Mutating a minibinder against an Okeania Rpn family protein

The target is an Rpn family recombination-promoting nuclease/putative transposase from unclassified Okeania: MFSMEEFKKSRLYRGMKRLAREEITEENRQKGRQEGREEGILLTKLQVVPMFLELGLTVEEIAQRLELTVEQVQQAAQNNE

The starting binder has 64 residues: MEEIIELFEKAIEAYSEFSGEEDREELEKKLEELKEEVRSLASGNPELEKFRKKLEAFLERLKS

Folding the sequences together gives this model.
């Protein structure tokens, strides 16, 4: 009968740990992919802010149309200048 | 100018819908359609021509 210490040295135990670690890593990669898409969309909206200001939209109108906060619109206007 | 604003909004919406690598071809197709709309809108209007250039540059950036 294997002791717990002998089992932890076995190839079976190491294989099980590797598979569990790989599953956690893949879940984290998928979360990162989704978060990257959301960040890319946000950055794209922020690039439009100065153009909408030049077209005469107010900060509040831009926030509503692009679904941004007023703070985000104000920061984008400052950072692109 | 509302027409120009709407074209920017349509481009963002297309990017949101087709932002994955597997959707690249569909995104490029939609962005090219928007470029044709902006050229038609700005044709012969110098005031709109600067916004056309800005919109086309924005659309090209979305392709990359």
């Amino acid at each position: 009968m294997f002791s717990m210490e002998e089992f932890k040295k076995s190839r079976l135990y190491r294989g099980m740990k590797r598979l569990a670690r790989e599953e956690i890593t893949e879940e984290n990669r998928q979360k990162g992919r989704q978060e990257g898409r959301e960040e890319g969309i946000l950055l794209t909206k922020l690039q439009v802010v100065p153009m909408f200001l030049e077209l005469g939209l107010t900060v509040e109108e831009i926030a509503q149309r692009l679904e941004l906060t007023v703070e985000q619109v104000q920061q984008a206007a400052q950072n692109n200048e | 100018m509302e027409e120009i604003i709407e074209l920017f909004e349509k481009a963002i919406e297309a990017y949101s819908e087709f932002s994955g690598e597997e959707d690249r071809e569909e995104l490029e197709k939609k962005l090219e359609e928007l470029k044709e709309e902006v050229r038609s809108l700005a044709s012969g209007n110098p005031e709109l021509e600067k916004f056309r250039k800005k919109l086309e540059a924005f659309l090209e950036r979305l392709k990359s």

The target's site is a mostly helical, nonpolar patch comprising Ile41, Val48, Met51, Phe52, Leu55 and Leu57, accompanied by polar Thr44 and Gln47 and charged Lys45, Glu54 and Arg65. The binder meets it with helices 1 and 3.

All structures and binding effects here come from a predictive model, not from laboratory measurement. Each step mutates the reference, the best design so far. Mutated residues are the binder's, and the partners they touch are the target's.

1. Problem: Phe8 in helix 1 rests on Val48, Met51 and Phe52, Glu9 touches Phe52 and pairs with Arg65, and Leu62 in helix 3 meets Thr44. What follows from Phe8→Tyr, Glu9→Asn and Leu62→Tyr? Solution: The set is computed to be strongly unfavorable, with no reliable binding arrangement. Lost charge pairing or crowding at Thr44 may contribute.

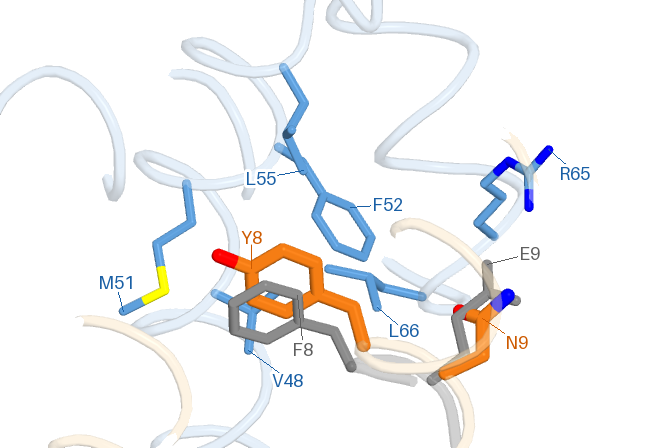
Phe8→Tyr and Glu9→Asn overlaid on the reference pose, with old side chains gray, new ones orange, and target Val48, Phe52 and Arg65 among those in blue. In every panel, a dashed line is a polar contact in that particular model; some don't hold up in repeat predictions, and the text doesn't count them.

2. Problem: Terminal Met1 and helical Ile4 lean on Leu55, while loop residue Ser19 grazes Arg37. How do Met1→Phe, Ile4→Val and Ser19→Glu fare? Solution: They are computed to be unfavorable. The binder's placement is uncertain, so contacts cannot say why.

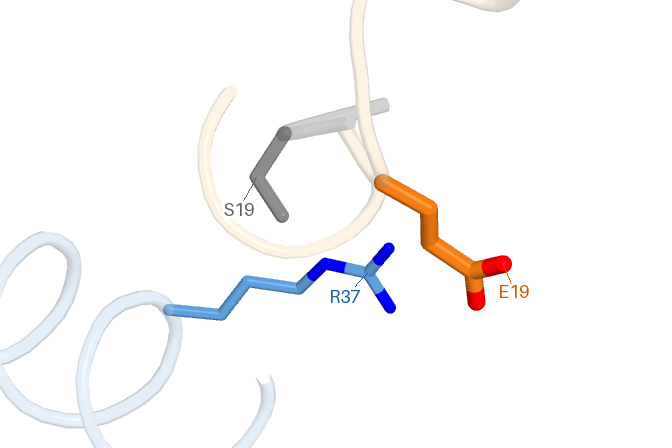
Ser19→Glu overlaid on the reference pose beside target Arg37.

3. Problem: In helix 3, Lys50 and Lys54 form salt bridges with Glu54, and Phe58 covers Thr44 and Val48. What about Lys50→Tyr, Lys54→Phe and Phe58→His? Solution: The result is computed to be very unfavorable, and docking is unresolved. Removing both positive charges while making a nonpolar contact more polar is a plausible cause.

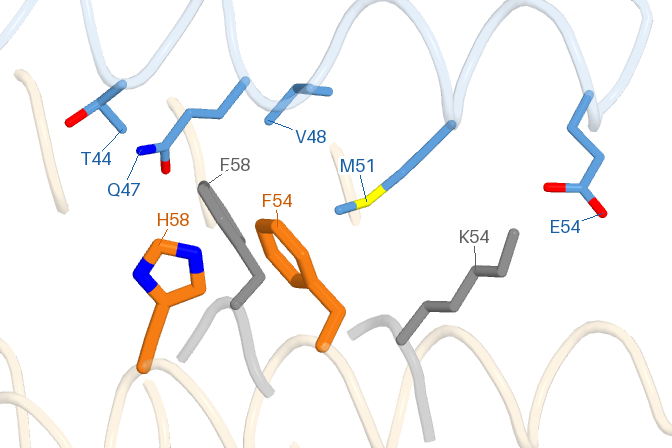
Lys54→Phe and Phe58→His overlaid on the reference pose near target Thr44, Val48 and Glu54.

4. Problem: Glu9 pairs with Arg65, Tyr15 in helix 1 touches Ile41, and Phe58 covers Val48. What do Glu9→His, Tyr15→His and Phe58→His do? Solution: They are computed to be strongly unfavorable, leaving no dependable pose. Histidine may replace neither an acid nor a nonpolar ring well.

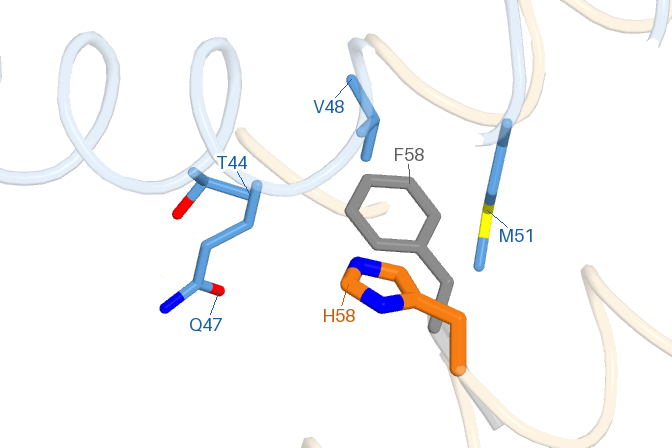
Phe58→His near target Thr44 and Val48.

5. Problem: Ile12 in helix 1 sits against Lys45 and Val48, and Phe51 in helix 3 against Glu54 and Leu55. How do Ile12→Phe and Phe51→Met compare? Solution: The pair is computed to be unfavorable, with placement in doubt. A ring may be too bulky at position 12.

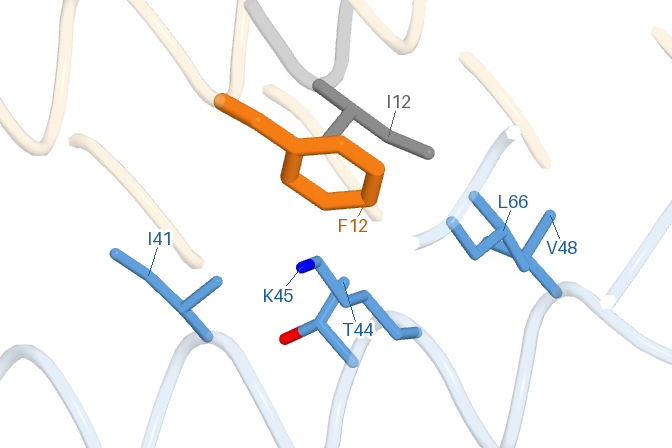
Ile12→Phe near target Lys45 and Val48.

6. Problem: Ile5 in helix 1 nestles among Phe52, Leu55, Leu57 and Arg65, and Glu9 pairs with that arginine. What comes of Ile5→Leu and Glu9→Asp? Solution: These conservative mutations are computed to be unfavorable, without a trustworthy pose. The shorter acid perhaps reaches Arg65 poorly.

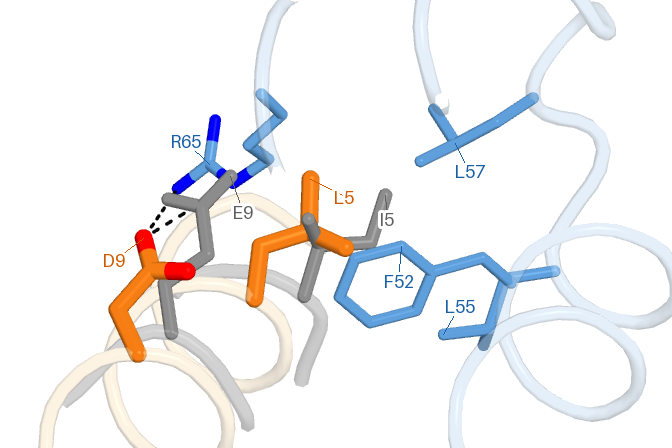
Ile5→Leu and Glu9→Asp near target Phe52 and Arg65.

7. Problem: Phe8 contacts Val48, Met51 and Phe52, Ala14 has no steady partner, and Phe51 contacts Glu54 and Leu55. What about Phe8→Tyr, Ala14→Val and Phe51→His? Solution: The trio is computed to be favorable and becomes the reference. Tyr8 keeps the old contacts and adds Leu55, His51 keeps both partners, and Val14 gains none. Slightly more polar rings may suit this partly charged surface.

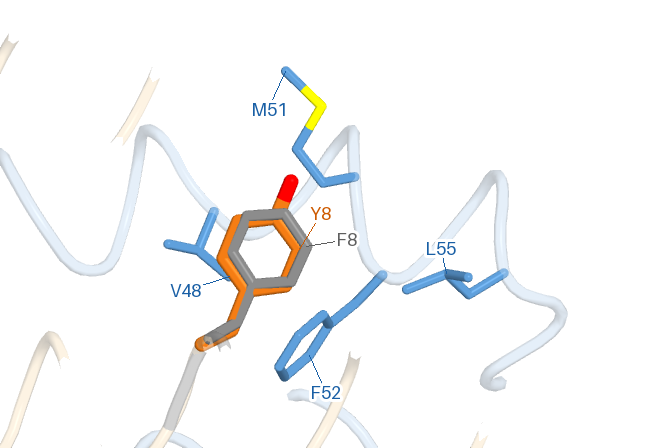
Phe8→Tyr near target Val48, Met51, Phe52 and Leu55.

8. Problem: Ser16 in helix 1 touches Ile41, and Arg61 in helix 3 brushes Gln47. What follows from Ser16→Glu and Arg61→Ser? Solution: The effect is computed to be neutral, so the reference stands. Glu16 keeps Ile41 and pairs with Lys45, while Ser61 hydrogen-bonds to Gln47. These bonds may only repay the cost of displacing water.

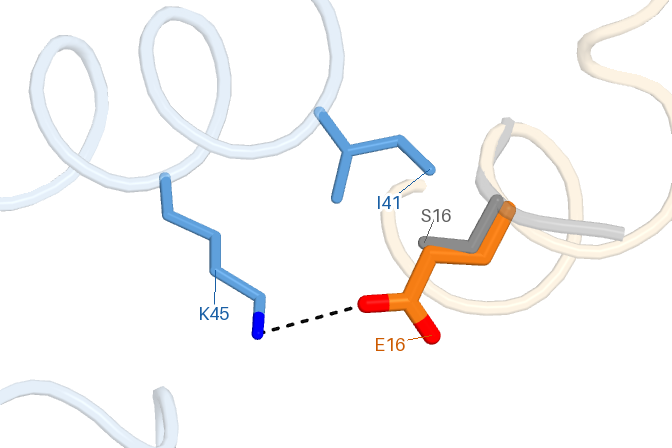
Ser16→Glu near target Ile41 and Lys45.

9. Problem: Glu2 pairs with Arg65, Ile5 sits by Phe52, Ser16 touches Ile41, and His51 meets Glu54 and Leu55. How do Glu2→Gln, Ile5→Leu, Ser16→Phe and His51→Leu fare? Solution: Together they are computed to be highly unfavorable. No credible complex emerges to show which mutation matters.

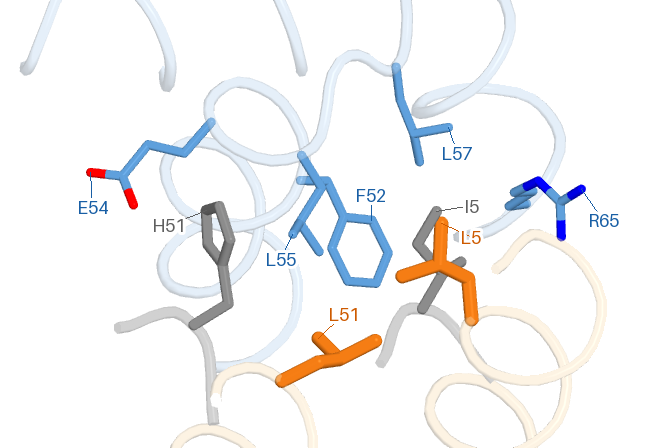
Ile5→Leu and His51→Leu near target Phe52, Glu54 and Leu55.

10. Problem: Met1 leans on Leu55, and Ser16 on Ile41. What do Met1→Ser and Ser16→Glu do? Solution: Computed to be favorable, they are carried forward. Ser1 only skims Leu55. Glu16 keeps Ile41 and bridges to Lys45, despite lying near the like-charged Glu67. The bridge may help, but it also formed in neutral step 8, so the accompanying mutation seems to matter.

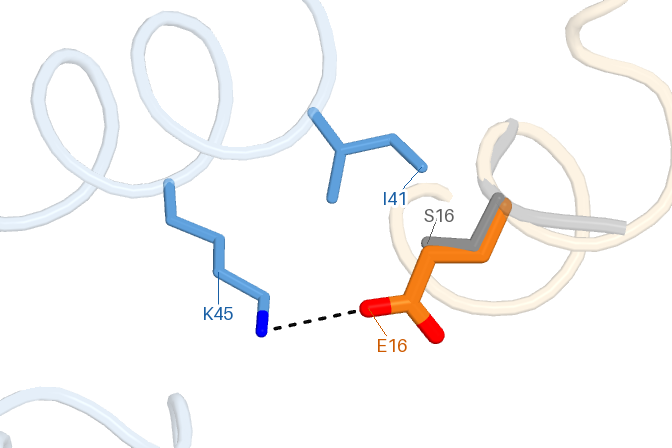
Ser16→Glu beside target Ile41 and Lys45.

11. Problem: Tyr15 covers Ile41 and Thr44, Lys54 pairs with Glu54, and Glu36 and Val38 in helix 2 lack steady partners. What about Tyr15→Ala, Glu36→Lys, Val38→Phe and Lys54→Ala? Solution: This is computed to be strongly unfavorable. Ala15 scarcely reaches Ile41, and Ala54 touches Met51. Binder Ile4 and Arg61 gain Leu55 and Gln47, respectively, but the lost salt bridge or a disturbed helix 2 may outweigh that.

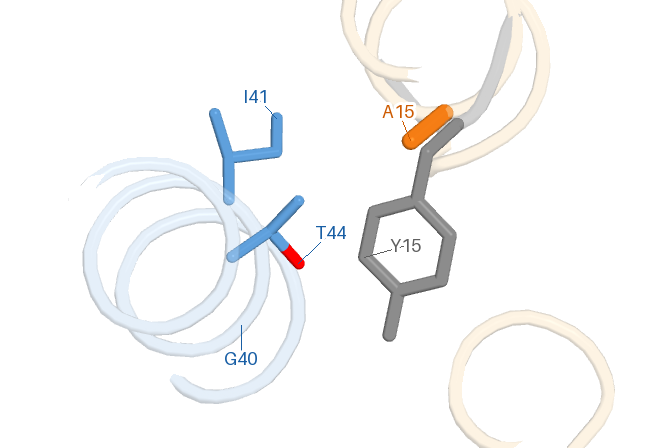
Tyr15→Ala near target Ile41 and Thr44.

12. Problem: Ser1 skims Leu55, Tyr8 covers Val48, Met51 and Phe52, and Lys50 now lacks a steady partner. What comes of Ser1→Ala, Tyr8→Phe and Lys50→Glu? Solution: The set is computed to be very unfavorable. Phe8 keeps those contacts, while Ala1 and Glu50 hold none. Binder Glu2 loses its Arg65 bridge, and His51 loses Glu54. The missing hydroxyl or repulsion between binder Glu50 and target Glu54 could be responsible.

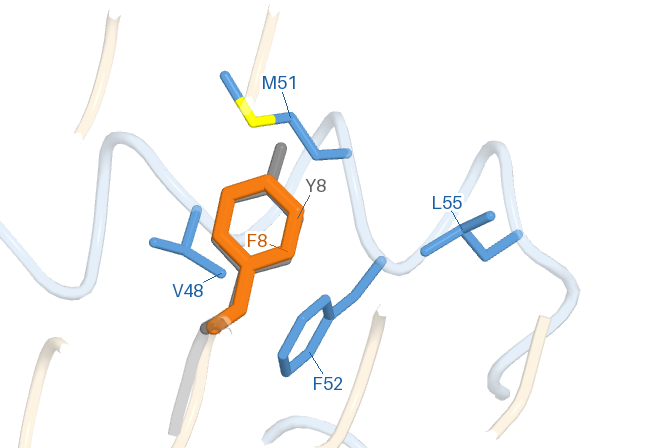
Tyr8→Phe near target Val48, Met51 and Phe52.

13. Problem: Ile5 lies among Phe52, Leu55, Leu57 and Arg65, Ser19 touches Arg37, and Arg61 brushes Gln47. How do Ile5→Phe, Ser19→Met and Arg61→His compare? Solution: They are computed to be strongly unfavorable. Phe5 keeps its partners, Met19 adds Gly40 and Ile41, and His61 hydrogen-bonds to Gln47. However, binder Glu9 loses its packing against Arg65 and Glu16 its Lys45 bridge, suggesting that added bulk disturbs the fit.

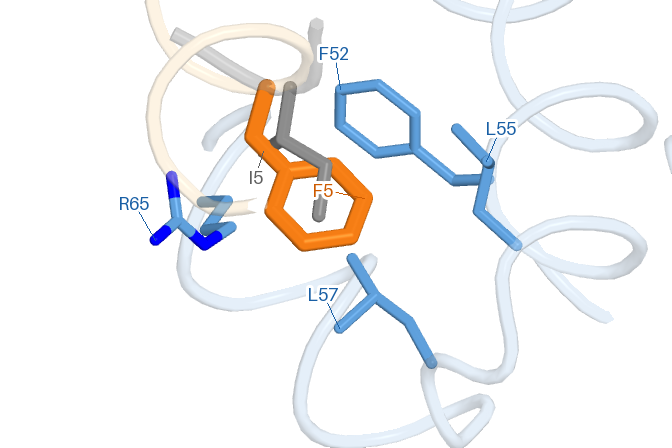
Ile5→Phe near target Phe52, Leu55, Leu57 and Arg65.

14. Problem: Glu9 pairs with Arg65, His51 meets Glu54 and Leu55, Arg61 grazes Gln47, and Leu62 touches Thr44. What follows from Glu9→Arg, His51→Asn, Arg61→Ala and Leu62→Asp? Solution: The combination is computed to be highly unfavorable and cannot be placed reliably. Repulsion from Arg65 and lost nonpolar packing are plausible causes.

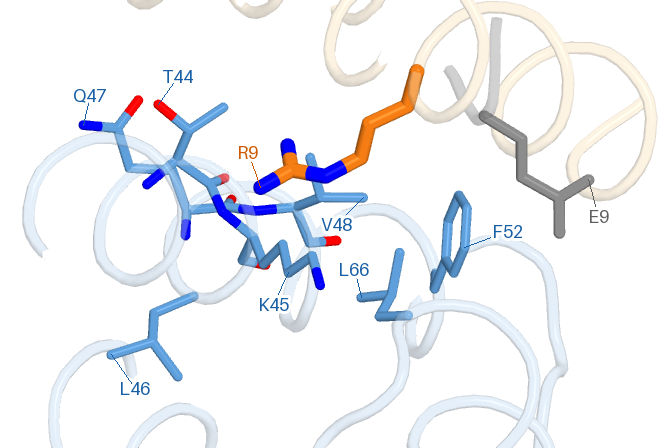
Glu9→Arg overlaid on the reference pose, with target Val48, Phe52 and Leu66.

15. Problem: Glu2 pairs with Arg65, Tyr15 covers Ile41 and Thr44, and Glu32 and Leu34 in helix 2 lack steady partners. What do Glu2→Arg, Tyr15→Asn, Glu32→Asp and Leu34→Ile do? Solution: They are computed to be favorable and enter the reference. Asn15 grazes Thr44, and the others make no lasting contact. Binder Ile4 gains Leu55, Glu9 shifts its packing from Arg65 to Phe52, and His51 loses Glu54. These contacts do not readily explain the gain.

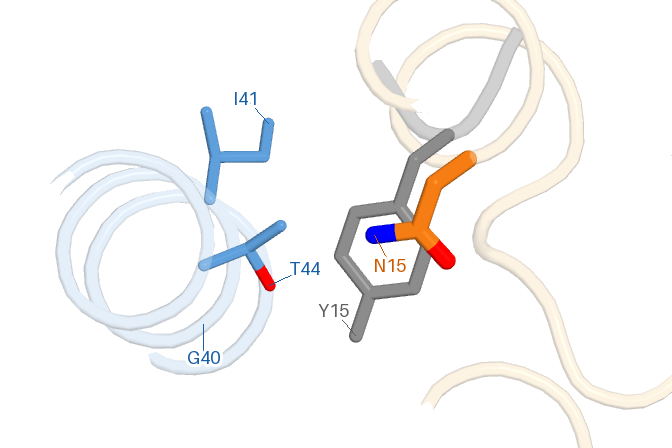
Tyr15→Asn near target Ile41 and Thr44.

16. Problem: Ile5 contacts Phe52, Leu55, Leu57 and Arg65, Ser19 meets Arg37, His51 meets Leu55, and Arg61 skims Gln47. What about Ile5→Leu, Ser19→Tyr, His51→Trp and Arg61→Met? Solution: Computed to be neutral, they are not kept. Leu5 retains only Phe52 and Leu57, and binder Tyr8 loses Leu55. Tyr19 adds Gly40, Ile41 and a backbone hydrogen bond with Arg37, while Trp51 adds Met51 and Glu54. Gains and losses may cancel.

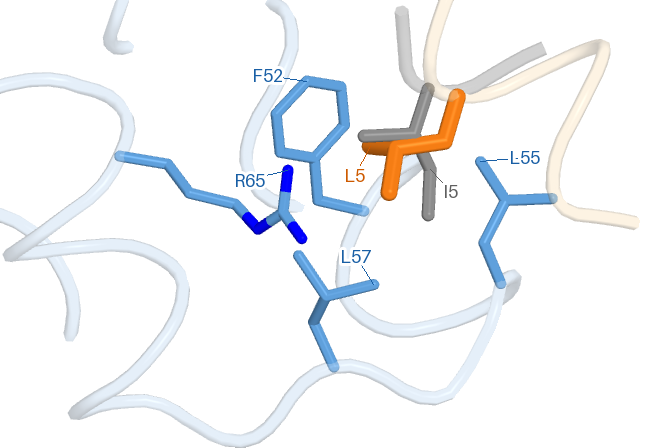
Ile5→Leu near target Phe52, Leu55, Leu57 and Arg65.

17. Problem: Ile4 touches Leu55, Glu9 meets Phe52 and Arg65, Ile12 meets Lys45 and Val48, and Lys54 pairs with Glu54. How do Ile4→Pro, Glu9→Tyr, Ile12→Val and Lys54→Arg fare? Solution: The effect is computed to be neutral, leaving the reference unchanged. Pro4 and Arg54 keep their partners, Tyr9 lies against Arg65 and Leu66, and Val12 loses Val48. Binder Glu6 takes over the Arg65 salt bridge, possibly compensating.

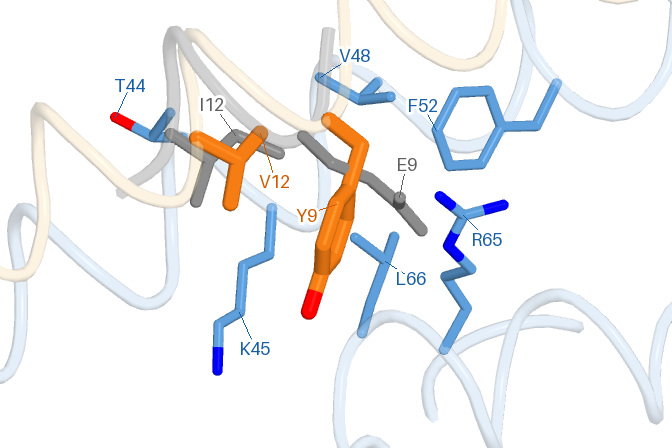
Ile12→Val and Glu9→Tyr near target Lys45, Val48, Arg65 and Leu66.

18. Problem: Ile5 contacts Phe52, Leu55, Leu57 and Arg65, Ile12 meets Lys45 and Val48, and His51 meets Leu55. What comes of Ile5→Leu, Ile12→Phe and His51→Phe? Solution: They are computed to be strongly unfavorable. The binder shifts, Phe12 trades Val48 for Ile41, Thr44 and Leu66, and Phe51 adds Met51. Binder Ile4, Leu5 and Tyr8 all lose Leu55. As in step 5, a ring at position 12 may fit poorly.

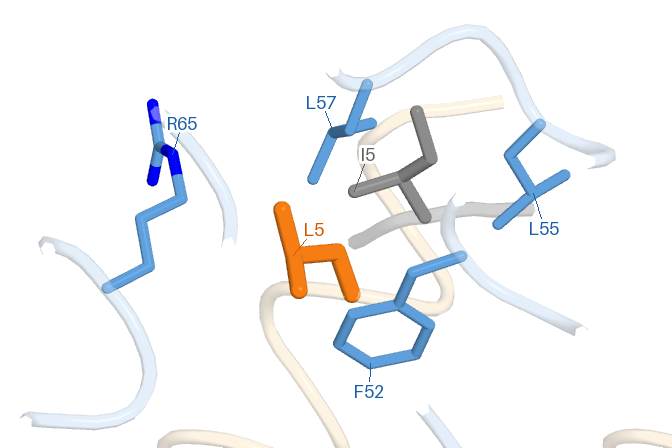
Ile5→Leu beside target Phe52, Leu55, Leu57 and Arg65.

The best design combines steps 7, 10 and 15 and is computed to be far more favorable than the start, with a confidently predicted interface: SREIIELYEKAIEVNEEFSGEEDREELEKKLDEIKEEVRSLASGNPELEKHRKKLEAFLERLKS

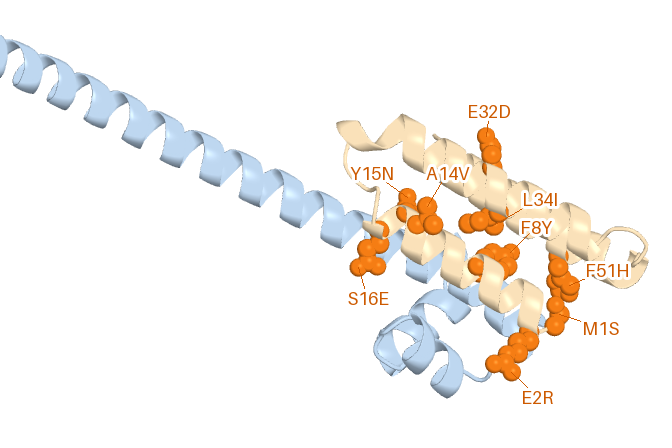
The final complex, with the target pale blue, the binder pale orange and side chains differing from the start as orange spheres.

The predictions favor a nonpolar face on binder helix 1, with Ile5 beside target Phe52 and Leu57, Tyr8 across Val48, Met51, Phe52 and Leu55, and a compact branched residue at position 12. From helix 3, they favor Phe58 over Thr44 and Val48, and a ring such as His51 against Leu55. Around this core, they favor an acid facing Arg65, a positive residue at position 54 facing Glu54, and perhaps Glu16 near Ile41 and Lys45.

They disfavor designs carrying phenylalanine at binder position 5 or 12, histidine at 58, an uncharged residue at 54, or tyrosine or aspartate at 62. Because the mutations come in groups, each preference is an inference, and extra contacts alone do not ensure better predicted binding.